Nanobody design against an Actinomycetota uracil-DNA glycosylase-like protein

A glycine in a helix, with no side chain to cover its backbone, is the most distinctive residue of this site, and several glutamates lie nearby. The target is a uracil-DNA glycosylase-like domain-containing protein from Actinomycetota, possibly just one domain of it, and the binder is a nanobody (VHH). All structures here are computed, and every outcome is a prediction from the modelled interface, not a measurement.

Target sequence: MDRERFVRRLASVEIGTTFNFYRDGDGADVRRRRLRAYLEERAGAELLLVGEAAGYRGARVSGIPFTSERQLTGSGPAEATATIVQGTLGELGLEAVCWNVVPTHPGTASSNRRPTRAEVAAGRPFLVEIASGRRIVAVGRLAAEATGAAYLRHPSHGGAAEFRAGLLRFAAGGRL

Starting nanobody: EVQLVESGGGLVQAGGSLRLSCVASGIILSKRYLAWYRQPPGNERDWVATINVTRIRYADSVKGRFTVSRDNAKNTLYLQMNSLEPEDTATYYCWDQANNIWGQGTLVTVSS

Backbone model:
């Protein structure tokens, strides 16, 4: 993967009415630099965790899927899902790259909405490229439907224990 | 309480070697995603190496010169640094992803 070209393409894409935090808003340059570094660090990861879309307290600010600004810098927004996902990967000793079916943010600076089918389709070329050479697990139902990948219970709303157990089973034997 | 304590830094001449240690308490290192990072003077932290349950991976700048290992009996992660160059001068940190915890760091200075 040519990481520079990938990030440039991502920063120039229009995905419906979603907010492209790699192009727009304060800190877009920082988010692009972070994503390039993240992709280098995780270049050898054999696991891909794919979620639905960026969240307004998570990747919209941090630029890294399933990762909050609080986790990266010690300040700024925290996101419970990001904390659970990164904590669980660390506890299980799993190296993974995280992604979203919609790599931009559907919603406002203070809210999320469900992405449209057209937005999911527009995000797919980026997902296909990230997924190359990796075992994919879908976090949540929209991601599972969009990818056809093995389903993993989303950790929100009391799902953390099921998420952990499912991820462990997937890593150990490829079955969920 | 989870703690990570790095040691083994110091002054070394170019071409020399050092071994850094990261001693953990409150966690079992052999089952963790852990990493070494370094922060050169006046710069951001850079990724050096990652160890998980199945693999060890290195940044291109250190590959072939640095080796990560662990001693499960001592709950200690090591970074063996060989063929050191002045560009390796930095404070070296270990990191536990699960708890998002960093050690205090150990300074390595490579003189020419």

Numbering runs sequentially along each chain and follows no antibody scheme. The glycine is target G90. In the starting design, binder Y33, Q97 and A98 gather around it, while binder R55 and R57 reach toward the target's acidic loops. Every change is to the binder, and each mutant is built on the best design so far and compared with it.

1. R57->Y in CDR2 causes a large decrease in predicted affinity. The arginine forms a salt bridge with target E95, hydrogen bonds to the backbone of target E41 and rests against target G44. The mutant cannot be placed reliably, so its contacts are unknown. A rigid, neutral ring is probably a poor substitute for a flexible polar chain here. R57 stays.

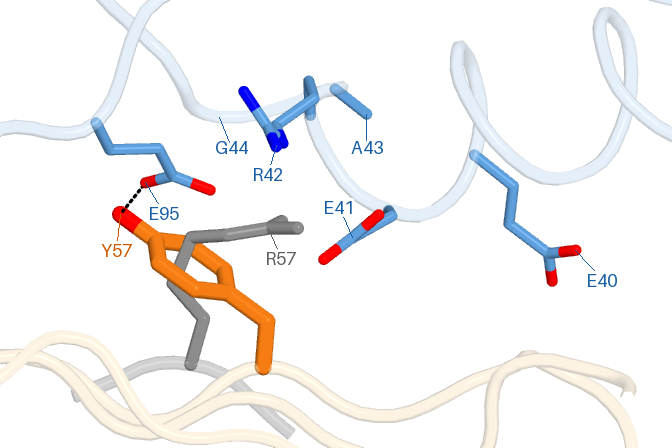
R57->Y near target E41, G44 and E95, with the old side chain in gray, the new one in orange and target residues in blue. The close-ups each come from a single predicted structure, whose polar contacts are dashed; a bond that most other predictions lack is treated as absent in the text.

2. With A98->Q in CDR3, predicted affinity decreases sharply. The alanine's methyl group lies against the target helix at G90 and E91. Glutamine yields no trustworthy model of the complex, perhaps because a longer side chain has no room so near the helix. The change is dropped.

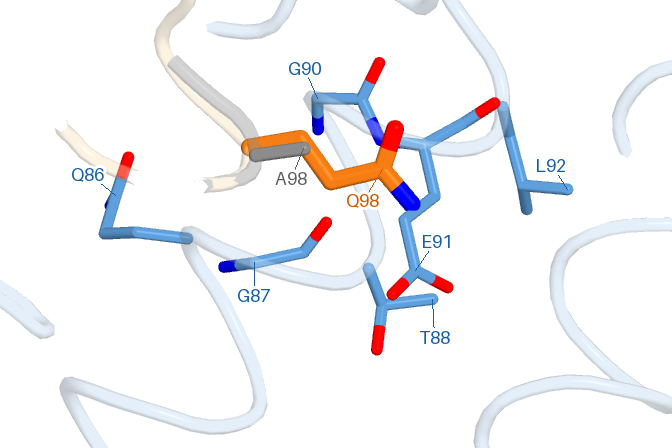
A98->Q, laid onto the earlier design's pose, beside target G87, G90 and E91.

3. A98->L also decreases predicted affinity steeply and is discarded. The binding position is again uncertain. Leucine keeps the nonpolar character of the alanine that touches target G90 and E91, which suggests that size is the difficulty more than polarity.

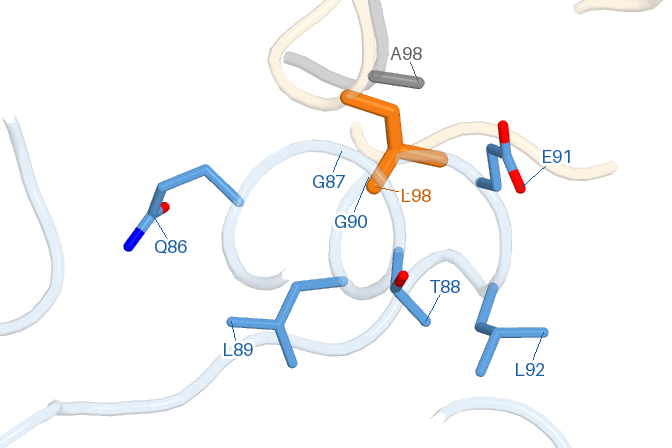
A98->L, superimposed on the earlier design's pose, with target G87, G90 and E91.

4. L34->M in CDR1 increases predicted affinity. Neither residue makes a lasting contact with the target. Elsewhere, binder D60 no longer sits close to the like charge of target E40. The flexible methionine may let the nanobody settle a little differently and ease that repulsion, though any link is indirect. This mutant becomes the best design so far.

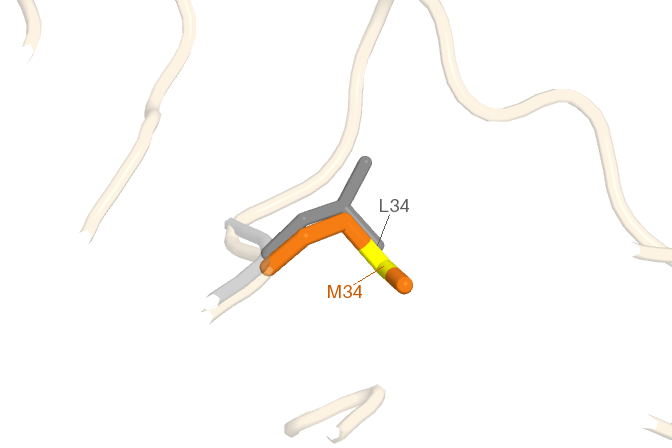
L34->M, with no target residue near enough to be drawn.

5. Predicted affinity decreases greatly with Q97->E in CDR3. The glutamine hydrogen bonds to target R42 and to both the side chain and backbone of target Q86, and it touches target G90. Glutamate forms a salt bridge with R42 and still lies against Q86 and G90, but now bonds to Q86 only through its own backbone. Binder N100 gains a hydrogen bond to Q86, while binder Y33 loses touch with target L94. An amide can donate hydrogen bonds and a carboxylate cannot, so the salt bridge probably fails to repay what is lost. Q97 is retained.

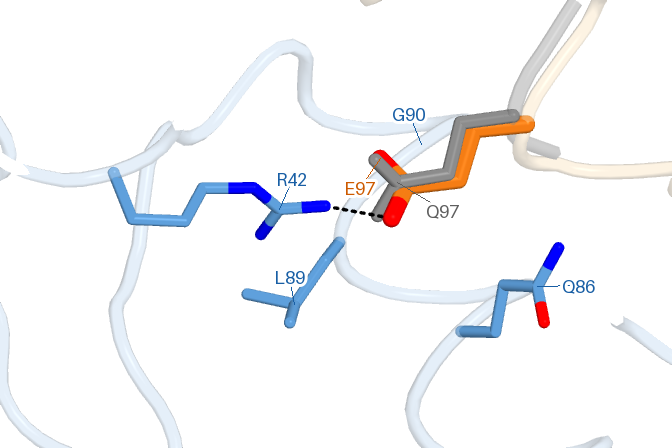
Q97->E among target R42, Q86, L89 and G90.

6. T50->V and R57->G in CDR2, together with N100->K in CDR3, bring a large decrease in predicted affinity. Beforehand, T50 only grazes target E41 and E95, R57 bonds to both, and N100 hydrogen bonds to the backbone of target Q71. No dependable placement emerges for the mutant. Glycine leaves no side chain to engage E95, a plausible cost, but the effects of the changes cannot be separated. None is kept.

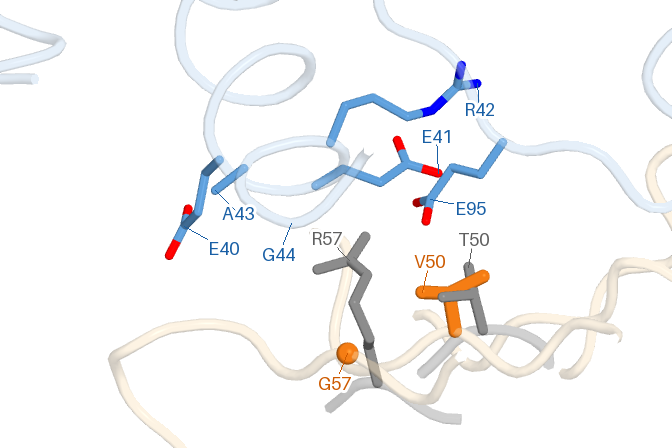
R57->G and T50->V near target E41, G44 and E95.

7. A98->T decreases predicted affinity by a wide margin and leaves the arrangement of the complex in doubt. Threonine is only modestly larger than alanine, but it branches right next to the backbone. Even that may be too much against target G90 and E91, so alanine remains.

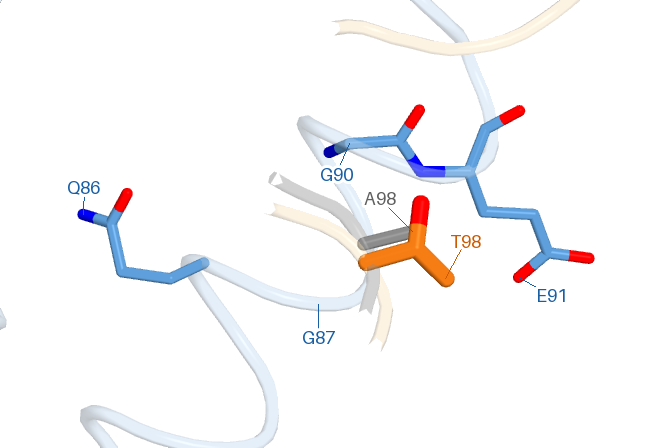
A98->T facing target Q86, G87, G90 and E91.

8. R57->N leaves predicted affinity about the same. The arginine's salt bridge to target E95, its bond to the target E41 backbone and its contact with target G44 all disappear. In their place the asparagine hydrogen bonds to E95, and binder N52 begins to do so too. A positive charge therefore seems dispensable here if a suitably shaped donor still meets E95, which the bulky tyrosine may have been unable to do. The best design so far keeps R57.

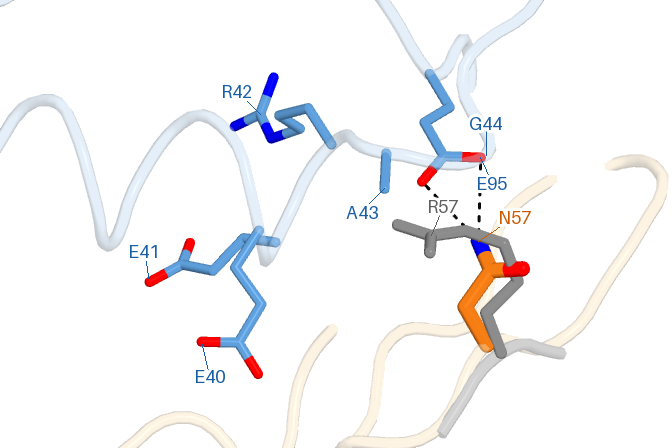
R57->N with target E41, G44 and E95.

9. A large decrease in predicted affinity follows R32->Q in CDR1. The arginine only brushes target G90, E91 and G93, and the mutant's position on the target is unresolved. Such light contacts do not explain the loss. The charge may help at a distance on this acidic surface, or the side chain may support the loop carrying binder Y33. The change is set aside.

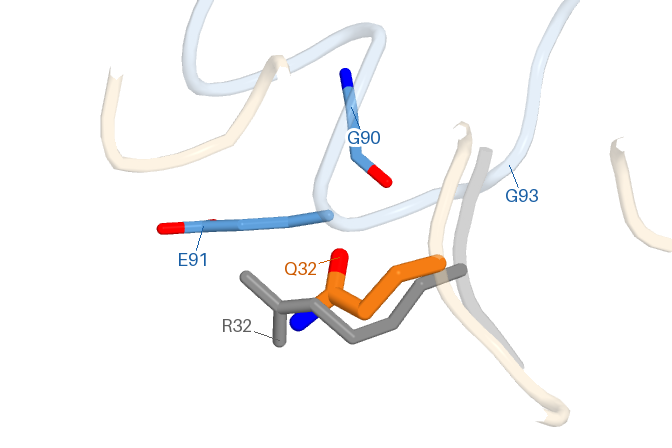
R32->Q beside target G90, E91 and G93.

10. R55->Y in CDR2 strongly decreases predicted affinity. In the best design so far, this arginine hydrogen bonds to the backbone of target G44 and pairs with target E95, whereas in the starting design its partner is target E46. Tyrosine gives no reliable complex. The likely reason is that a position within reach of these glutamates suits a long, positive side chain. R55 stays.

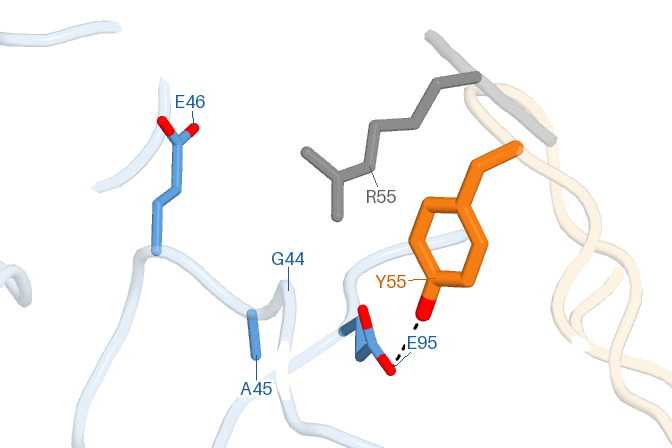
R55->Y near target G44, A45, E46 and E95.

11. When Y33->S in CDR1 is combined with A98->H and N100->S in CDR3, predicted affinity decreases heavily. Y33 spreads across target G90, G93, L94 and E95, hydrogen bonds to target R42 and makes a backbone-to-backbone bond with G90. A98 touches the same helix, and N100 bonds to the target Q71 backbone. The mutant cannot be positioned with confidence. Serine removes a broad ring and histidine adds bulk where space seems scarce, but no one change can be blamed. All are dropped.

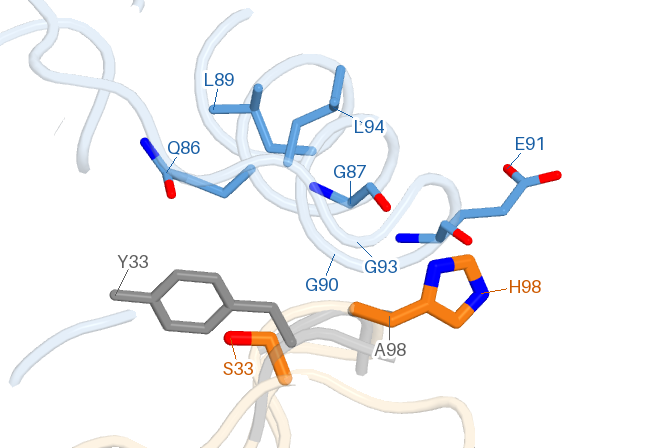
Y33->S and A98->H along target G90, E91, G93 and L94.

12. A98->R produces a large decrease in predicted affinity, again without a credible model of the complex. Arginine could in principle pair with target E91, which the alanine touches. Yet glutamine, leucine, threonine and arginine differ widely in chemistry and fare alike, pointing to lack of room over target G90. A98 is kept.

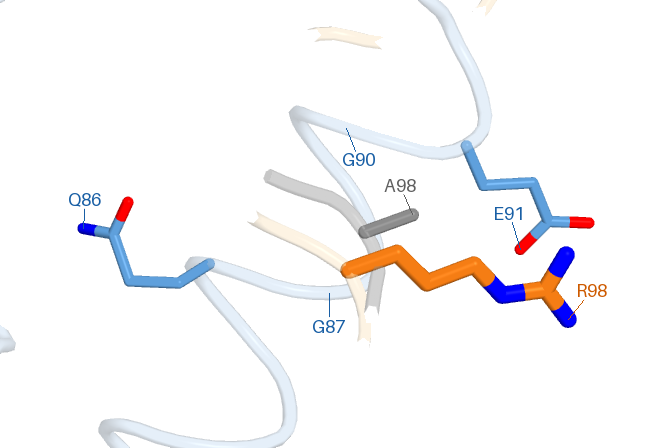
A98->R against target Q86, G87, G90 and E91.

13. With V53->R in CDR2, predicted affinity increases greatly. The valine rests on target G93 and makes a backbone-to-backbone hydrogen bond with it. Arginine preserves that arrangement and adds a hydrogen bond to the backbone of target L92, while binder N52 gains one to target E95. L92 ends a helix, where exposed carbonyls and a partial negative charge tend to welcome arginine, and this probably contributes to the gain. The mutant is now the best design so far.

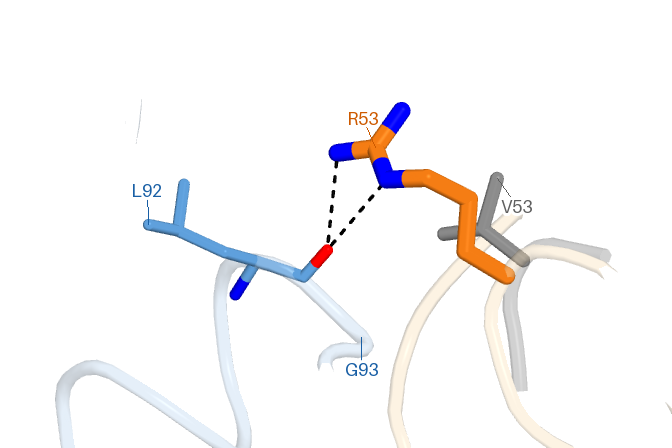
V53->R next to target L92 and G93.

14. N52->S in CDR2 increases predicted affinity and is carried forward. The asparagine's hydrogen bond to target E95 is lost, and serine makes only glancing contact with target G93 and E95. Binder Y33 now leans on target R42, and binder R57 lies less closely against E95. The contacts offer no clear explanation, although a smaller residue may let its neighbours fit better.

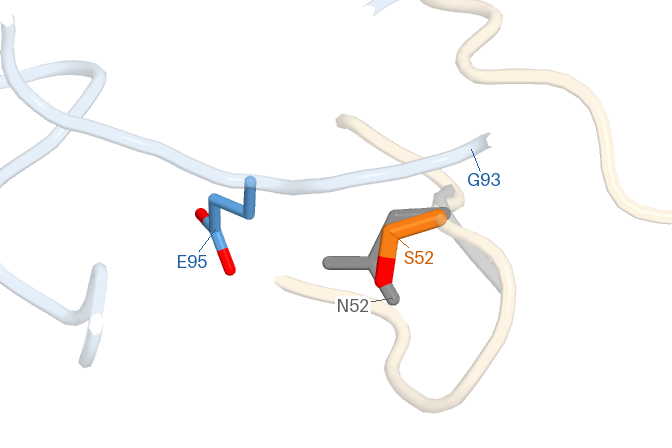
N52->S beside target G93 and E95.

15. Predicted affinity increases with L29->I in CDR1 plus W95->Y and N99->K in CDR3. None of these positions steadily touches the target, before or after. Binder R57 regains its close fit against target E95, and binder Y33 no longer leans on target R42. Altered loop shape or the added positive charge could be responsible, but no single change can be credited. All three enter the best design so far.

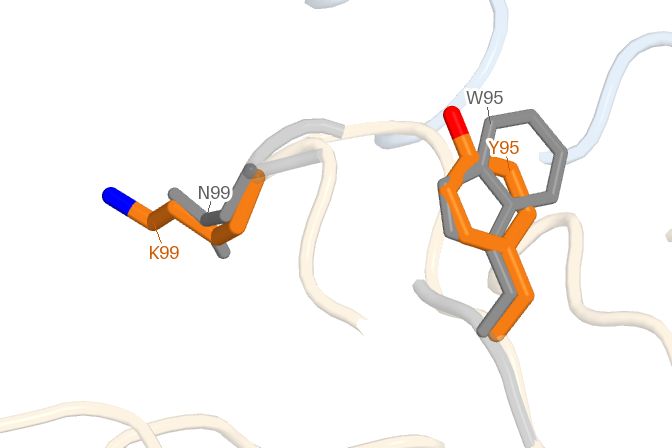
W95->Y and N99->K, with no target residue close enough to appear.

16. T50->S, S52->N and R57->V, all in CDR2, together decrease predicted affinity. Position 50 stays at the fringe of target E41, and N52 restores its hydrogen bond to target E95. Valine scarcely reaches E95 and loses the arginine's salt bridge, its bond to the E41 backbone and its contact with target G44. Binder R55 now rests on G44, while binder Y37 loses its close fit to E41. Removing the donor at 57 and undoing the serine at 52 could each cost something, but their shares are unknown. The changes are not kept.

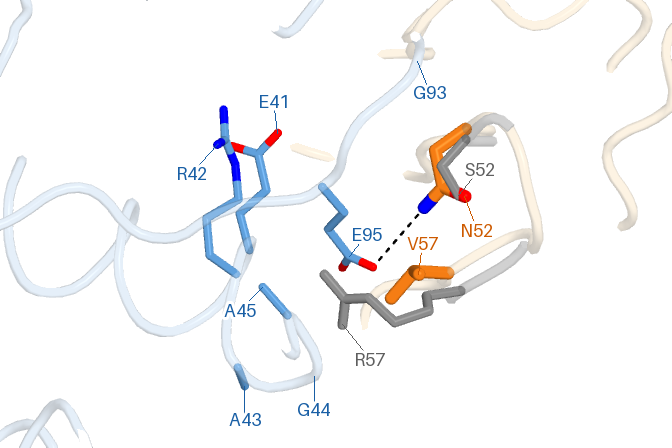
R57->V and S52->N near target E41, G44, G93 and E95.

The best design overall is mutant 15, which carries L29->I, L34->M, N52->S, V53->R, W95->Y and N99->K. Its modelled interface is confident, and its predicted affinity shows a large increase over the starting design.

Final nanobody: EVQLVESGGGLVQAGGSLRLSCVASGIIISKRYMAWYRQPPGNERDWVATISRTRIRYADSVKGRFTVSRDNAKNTLYLQMNSLEPEDTATYYCYDQAKNIWGQGTLVTVSS

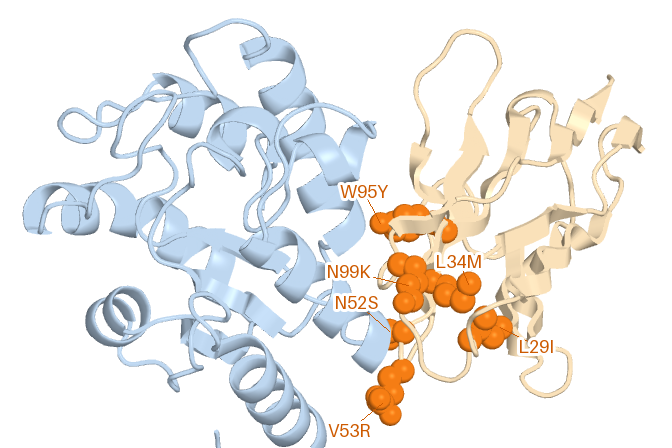
The whole final complex, with the target in pale blue, the binder in pale orange and the side chains that differ from the start as orange spheres.

The predictions favor a binder that fits closely over target G90 and offers hydrogen-bond donors to the surrounding backbone and glutamates. That means alanine at binder position 98, a neutral amide at 97 for target R42 and Q86, and arginine at 53 for the helix end at target L92. Binder Y33 covers the stretch from target G90 to E95, though it is never changed alone. Arginine is favored over tyrosine at 55 and over glutamine at 32. At 57, arginine or asparagine can engage target E95, while serine does better than asparagine at 52.

The final model also uses binder Y37 and W47 against target E41, binder E44 in a salt bridge with target R33, and binder N100 at target Q71, none of them tested in isolation. The predictions argue against side chains larger than alanine at 98, glutamate at 97, and tyrosine at 55 or 57.